The starting design was a nanobody directed at a phage tail assembly protein from Mailhella.

Target sequence: MNDVTPVTVTLNYPVQFGDELVTELKFTRRVRFSDMVDASAGALSMGDMARIIGRLTGQDRQVIMRLEGDDIARVMEAATPFLGSGRTTGE

Starting nanobody, numbered sequentially along the chain: QVQLQESGGGLVQAGGSLRLSCAASGNVLMISSMGWYRQAPGKEREFVAGIDSGGTNYADSVKGRFTISRDNAKNTVYLQMNSLKPEDTAVYYCAAFGFLSPTLYWGQGTQVTVSS

All structures and changes in binding were computational predictions, not laboratory measurements. The nanobody surrounded the target's helical Phe33 with Ser33, Tyr37, Phe47 and Ala95, while its Asp52 formed a salt bridge with target Arg32. In CDR3, Phe97 lay against target Met36, Leu44 and Leu83, and Pro102 and Leu104 made backbone hydrogen bonds to target Leu44 and Gly42, respectively. Each candidate was built on the best design so far, termed the template.

## Candidate 1

S32Y, S33F, F99N and L104S produced a large predicted loss. No reliable pose emerged, leaving the cause uncertain. Phenylalanine may have crowded target Phe33, and asparagine removed the ring that had rested on target Gly84.

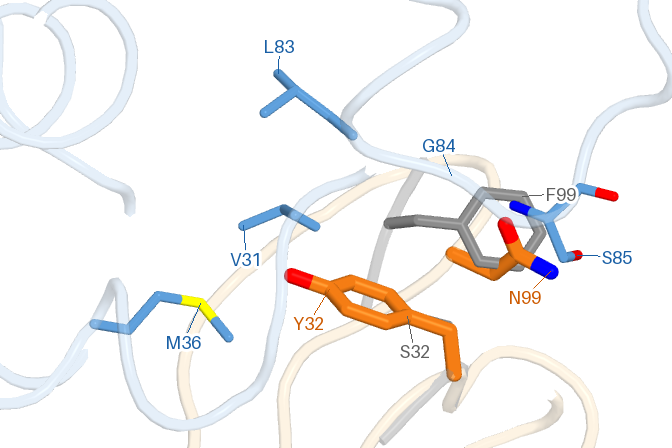
S32Y and F99N overlaid on the earlier pose near target Leu83, Gly84 and Ser85, with old side chains gray, new ones orange and target residues blue. Throughout, dashed lines are the polar contacts of just the one model drawn; only those that persist from model to model count as bonds in the text.

## Candidate 2

D52Y, N57D, F99H and P102R were computed to be favorable and became the template. In CDR2, Tyr52 traded the salt bridge for packing on both target Arg32 and Phe33, keeping a hydrogen bond to the latter's backbone; Asp57 stayed peripheral. His99 reached target Leu83 as well as Gly84. Arg102 preserved the backbone bond to target Leu44, while its long side chain lay on Leu83 and hydrogen-bonded to Thr80. Individual contributions could not be separated.

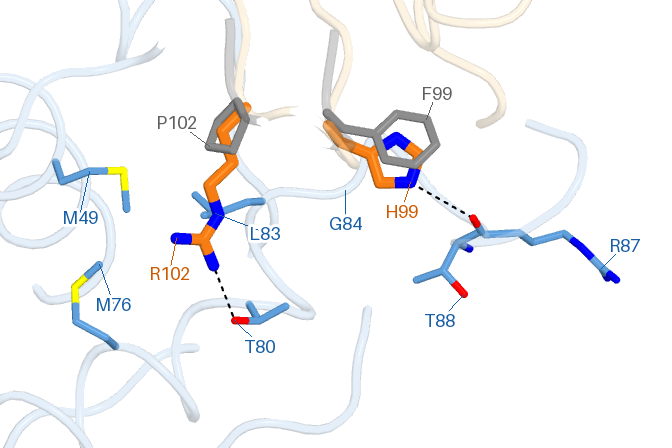
P102R and F99H near target Thr80, Leu83 and Gly84.

## Candidate 3

S32N and T103Y left predicted binding essentially unchanged and were not retained. Asn32, like serine, only grazed target Ser85. Tyr103 added target Ala43 to threonine's contact with Gly42, but the nanobody's Leu104 lost touch with target Phe33.

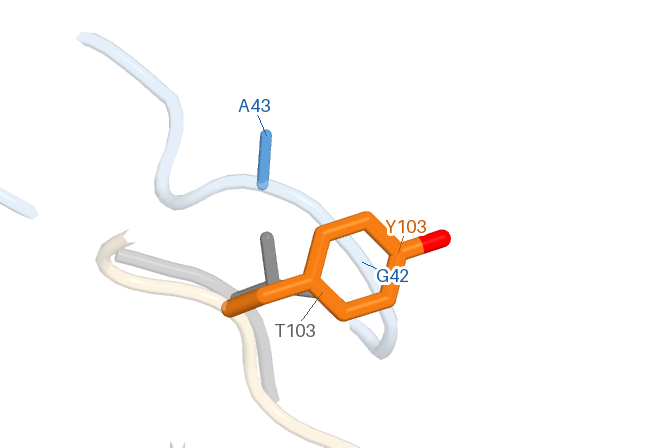
T103Y beside target Gly42 and Ala43.

## Candidate 4

With S33V and H99L, the nanobody was expected to be a much weaker binder. It could not be placed confidently. Branched valine may have fitted poorly against target Phe33, or leucine may have been a poor replacement for the flat ring on target Leu83 and Gly84.

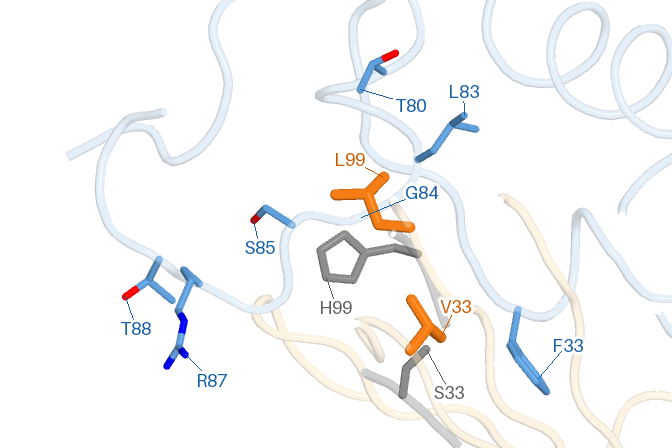
H99L and S33V with target Phe33, Leu83 and Gly84.

## Candidate 5

G35V and L100Y came out far behind in the prediction, without a dependable pose. Leu100 had no stable target contact, whereas Gly35 in CDR1 skirted target Phe33, so valine plausibly intruded on that ring's space.

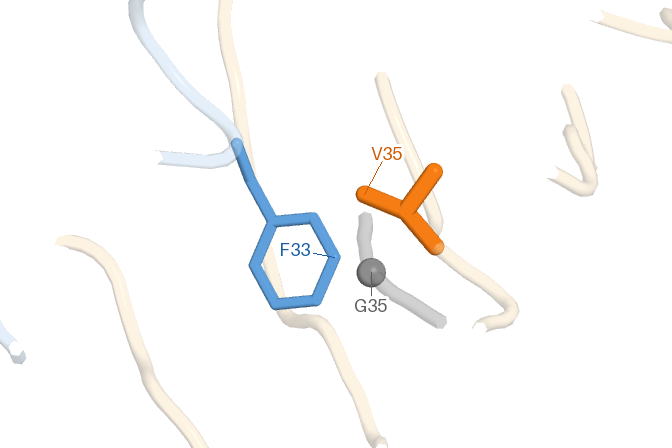
G35V next to target Phe33.

## Candidate 6

S33P and L104K were computed to be strongly unfavorable, and the binding geometry was unresolved. Lysine put a charge where Leu104 had met the hydrophobic target residues Phe33 and Met36, while proline may have distorted CDR1.

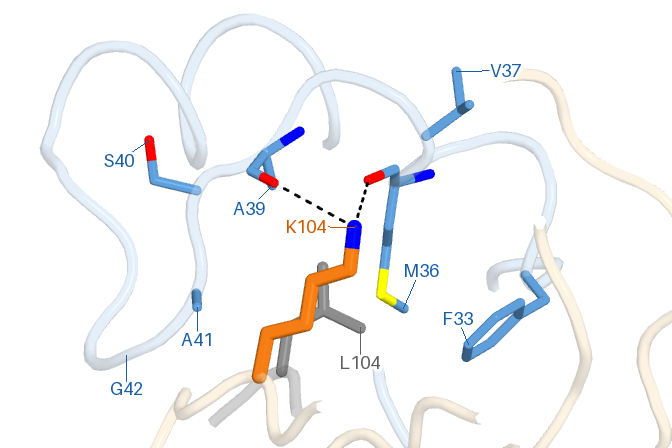
L104K near target Phe33, Met36 and Gly42.

## Candidate 7

The candidate carrying S33T and Y52T was predicted to bind far worse. Thr33 still touched target Phe33, but Thr52 seemed too short to replace tyrosine, losing the packing on target Arg32 and Phe33 and the hydrogen bond. The nanobody's Phe97 also lost contact with target Phe33.

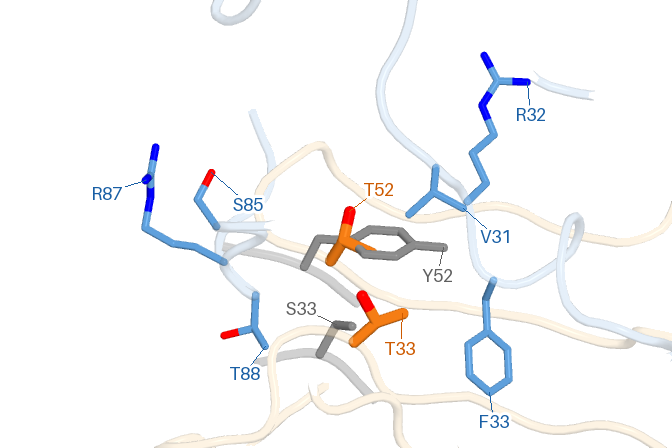
Y52T and S33T with target Arg32 and Phe33.

## Candidate 8

A large predicted loss followed S33F and T103P, with no trustworthy pose. Phenylalanine may have been too bulky beside target Phe33. Alternatively, proline may have strained the CDR3 backbone running along target Gly42.

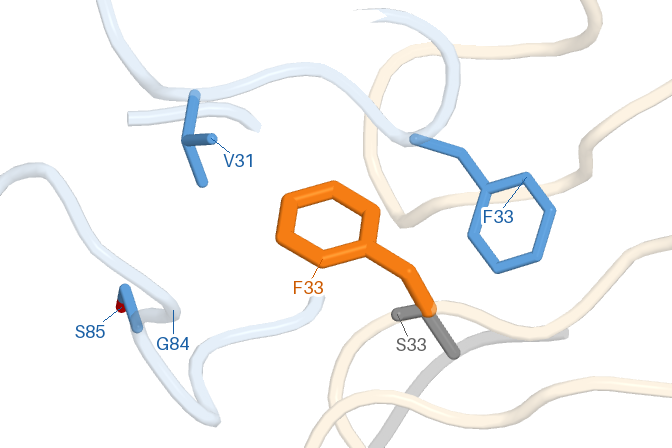
S33F facing target Phe33.

## Candidate 9

S32M, Y52H, F97Y and R102F came out behind in the prediction. Met32 reached target Ser85, and Tyr97 added a hydrogen bond to the target Leu83 backbone. However, His52 only brushed target Arg32, and Phe102 packed on target Thr80 without arginine's hydrogen bond. These losses apparently outweighed the additions.

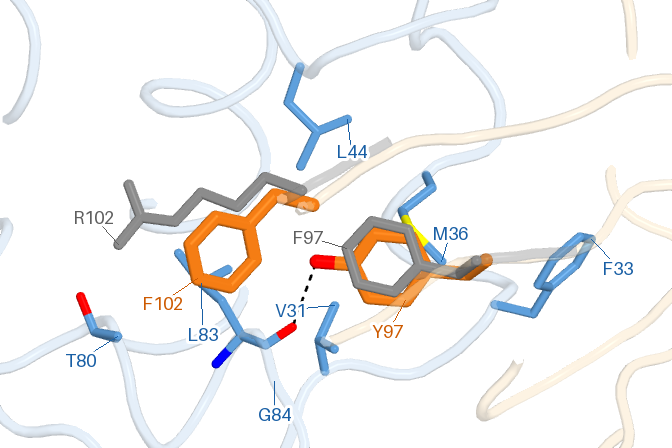
R102F and F97Y near target Leu44, Thr80 and Leu83.

## Candidate 10

S32F, S33T, A95L and F97M gave what was expected to be a far weaker binder. Phe32 reached target Gly84 and Ser85, and Thr33 and Leu95 still met target Phe33, but Met97 lost the ring's contacts with target Leu44 and Leu83. New polar contacts, including a salt bridge from Asp57 to target Arg32, apparently did not compensate.

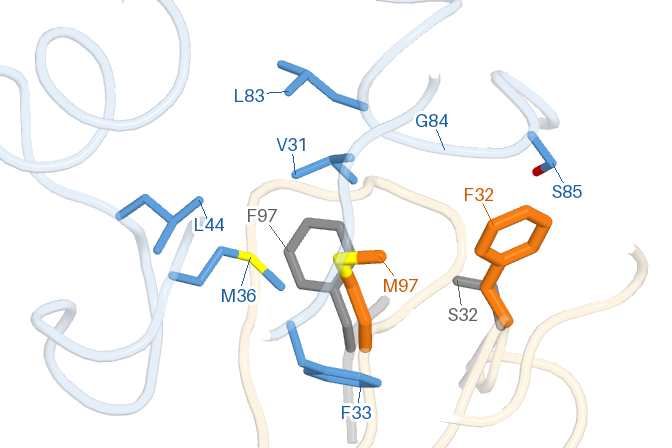
F97M and S32F with target Met36, Leu44, Leu83 and Ser85.

## Candidate 11

S32Y and G54R yielded a predicted gain and were carried forward. Where serine had only skimmed target Ser85, Tyr32 extended its ring over Ser85 and Arg87. Arg54 in CDR2 formed a salt bridge with target Asp3, which glycine could not do. Either may have helped by widening the interface.

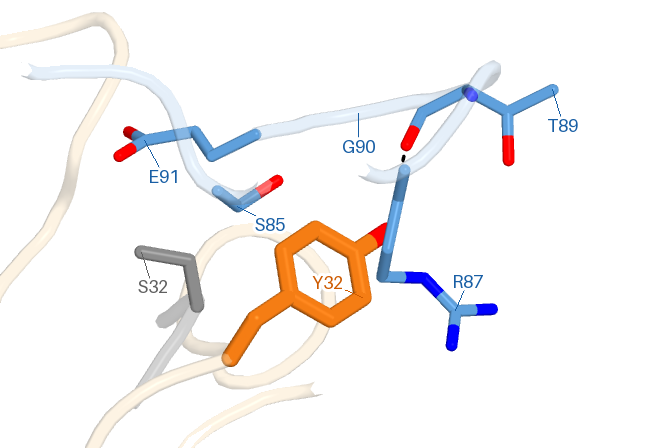
S32Y against target Ser85 and Arg87.

## Candidate 12

Y32S and H99F were computed to be unfavorable. The return to serine removed the packing on target Ser85 and Arg87. Phe99 still covered that loop, but its nonpolar ring could not supply the hydrogen bonds that His99 made in this template to the backbone of target Leu83 and Gly84.

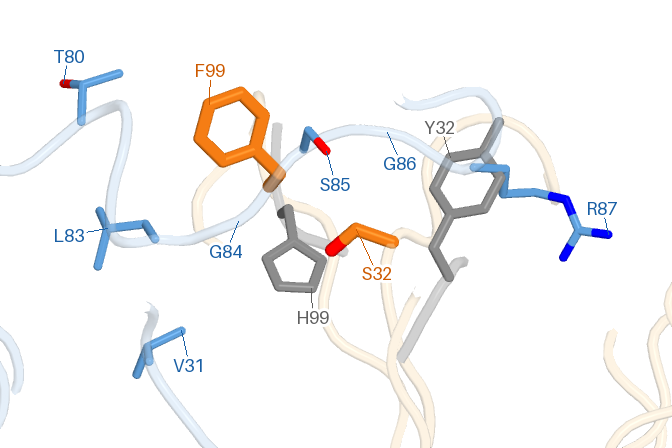
H99F and Y32S along target Leu83 to Arg87.

## Candidate 13

Combining M34L, Y52F, F97W and L104Y gave a candidate predicted to bind much worse, with no credible pose. All four positions had bordered target Phe33. Larger rings at 97 and 104 may have overfilled the site, and Phe52 lacked tyrosine's hydrogen-bonding hydroxyl.

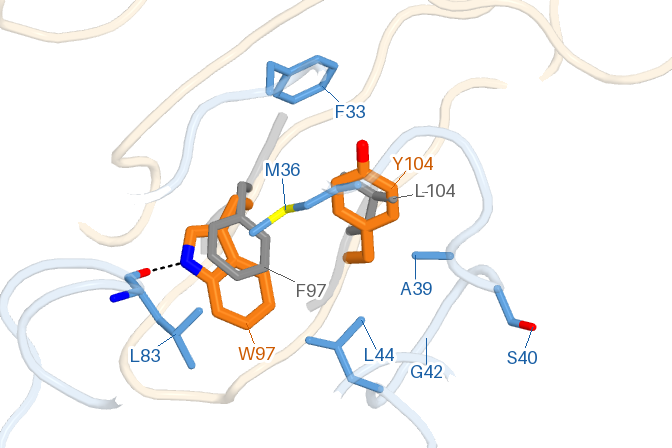
L104Y and F97W around target Phe33, Met36 and Leu44.

## Candidate 14

Y32L, L100F, S101Y and R102G fell far behind in the prediction. Leu32 touched target Gly84 instead of Ser85 and Arg87, and the new rings at 100 and 101 found no lasting partner. Gly102 lost both the backbone bond to target Leu44 and the packing on Leu83, perhaps because glycine loosened CDR3.

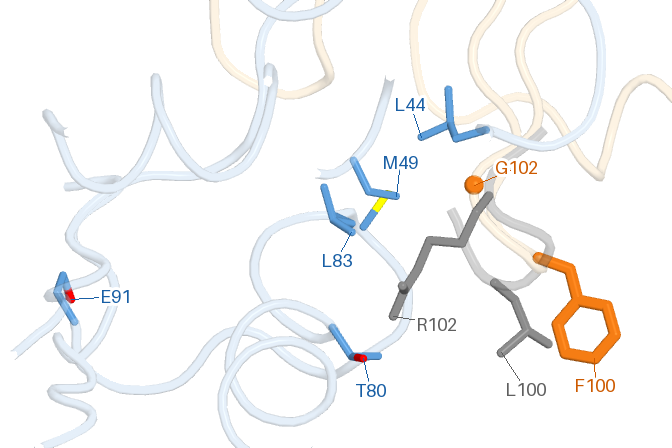
R102G and L100F near target Leu44, Thr80 and Leu83.

## Candidate 15

F97L, L100I, S101K and L104W amounted to a large predicted loss. Leu97 kept target Met36 but lost Phe33 and Leu44. Trp104 gained target Ser40 and Leu44 while leaving Phe33 and Met36. Ile100 and Lys101 made no consistent contact, so thinner coverage of the hydrophobic center was a likely cause.

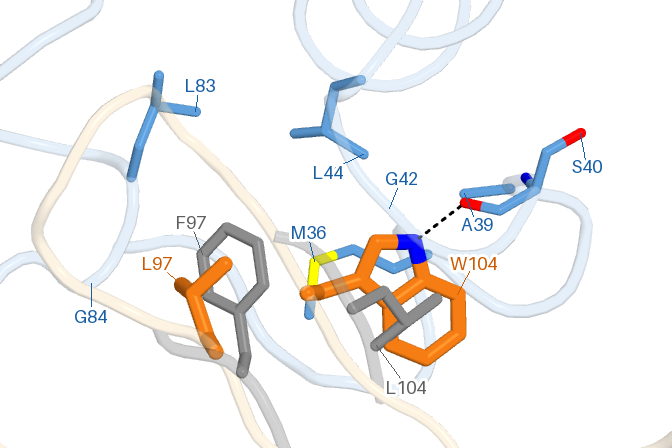
L104W and F97L with target Met36, Ser40 and Leu44.

## Candidate 16

Y32S, G98D, H99F and R102P were computed to be highly unfavorable. Ser32 and Phe99 again gave up packing and hydrogen bonds along the target loop. Pro102 kept the backbone bond to target Leu44 but lost Leu83. Asp98 found no partner and may have restricted the CDR3 turn.

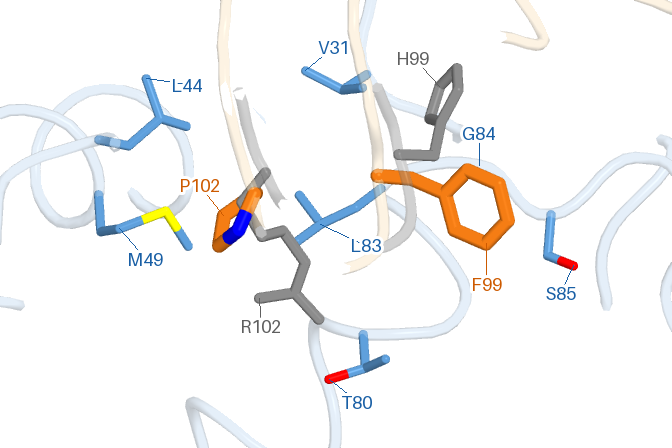
R102P and H99F near target Leu44, Leu83 and Gly84.

## Candidate 17

With I51H and L100E, the nanobody was expected to be a stronger binder, and it became the template. Neither position, in CDR2 and CDR3 respectively, held a steady target contact before or after, so the contacts did not explain the result.

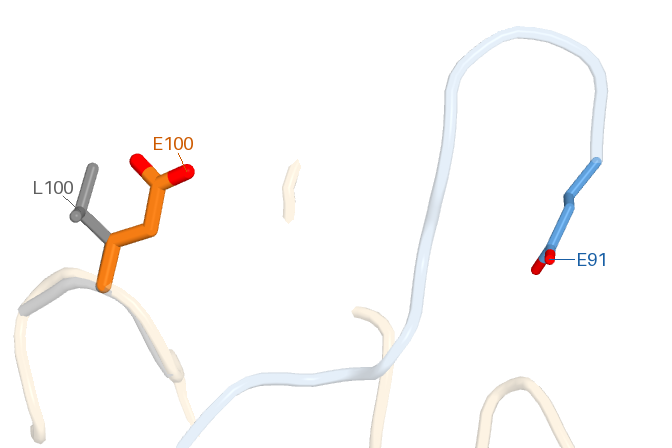
L100E with target Glu91.

## Candidate 18

Y32S, H99Y, R102L and L104R were predicted to bind worse. Ser32 hydrogen-bonded to target Ser85 but lost tyrosine's packing. Tyr99 lacked histidine's bonds to the target backbone, and Leu102 could not hydrogen-bond to target Thr80. Arg104 gained a bond to the target Leu83 backbone but no longer covered Phe33 or Ala39.

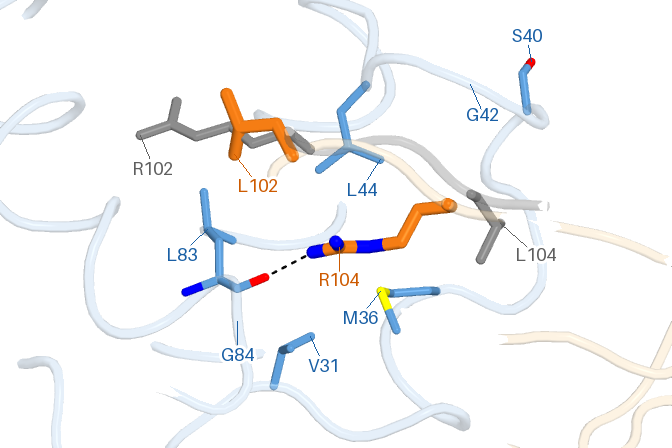
L104R and R102L with target Met36, Leu44 and Leu83.

## Candidate 19

G50Y and S53N came out far behind in the prediction, with the pose left uncertain. In CDR2, Gly50 had bordered target Phe33, and Ser53 had grazed target Ser85 and Arg87. Crowding by the much larger tyrosine was a plausible cause.

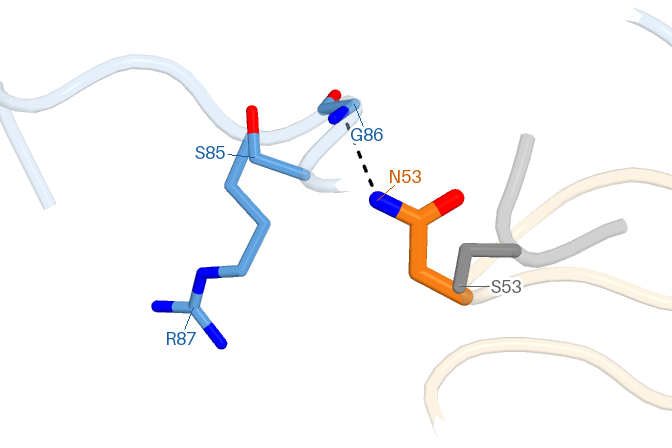
S53N near target Ser85, Gly86 and Arg87.

## Final design and target preferences

Candidate 17 was the best overall, with a confidently modelled interface and a large predicted gain over the start. It carried S32Y, I51H, D52Y, G54R, N57D, F99H, L100E and P102R.

Final sequence: QVQLQESGGGLVQAGGSLRLSCAASGNVLMIYSMGWYRQAPGKEREFVAGHYSRGTDYADSVKGRFTISRDNAKNTVYLQMNSLKPEDTAVYYCAAFGHESRTLYWGQGTQVTVSS

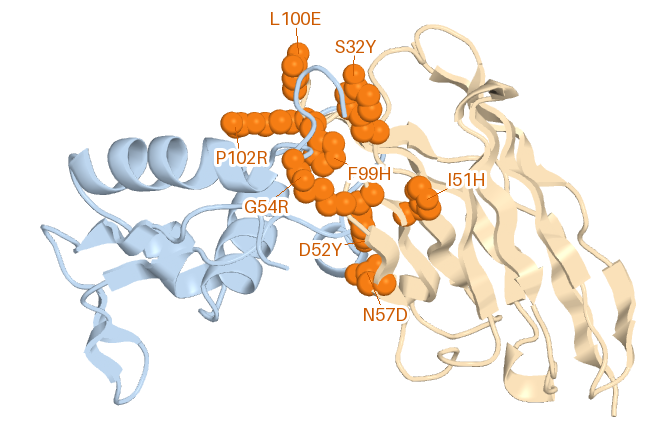
The final complex, with the target pale blue, the nanobody pale orange and side chains differing from the start as orange spheres.

Because substitutions were always combined, preferences at single positions remained inferences. The predictions favored enclosing target Phe33 and neighboring Met36 and Leu44 with aromatic and aliphatic side chains: the nanobody's Tyr37, Phe47, Tyr52, Phe97 and Leu104. They also favored keeping Ser33, Gly35, Gly50 and Ala95 small, presumably to leave room for that ring.

Around this center, the preferred design held backbone hydrogen bonds from positions 102 and 104 to target Leu44 and Gly42. It placed Tyr32 over target Ser85 and Arg87, a polar ring (His99) against the Leu83 and Gly84 backbone, and long basic side chains, Arg102 and Arg54, toward target Thr80 and Asp3, respectively. The predictions argued against replacing Ser33, shortening Tyr52, resizing Phe97, putting glycine at 102, or giving up Leu104's hydrophobic fit for a charged or bulkier side chain.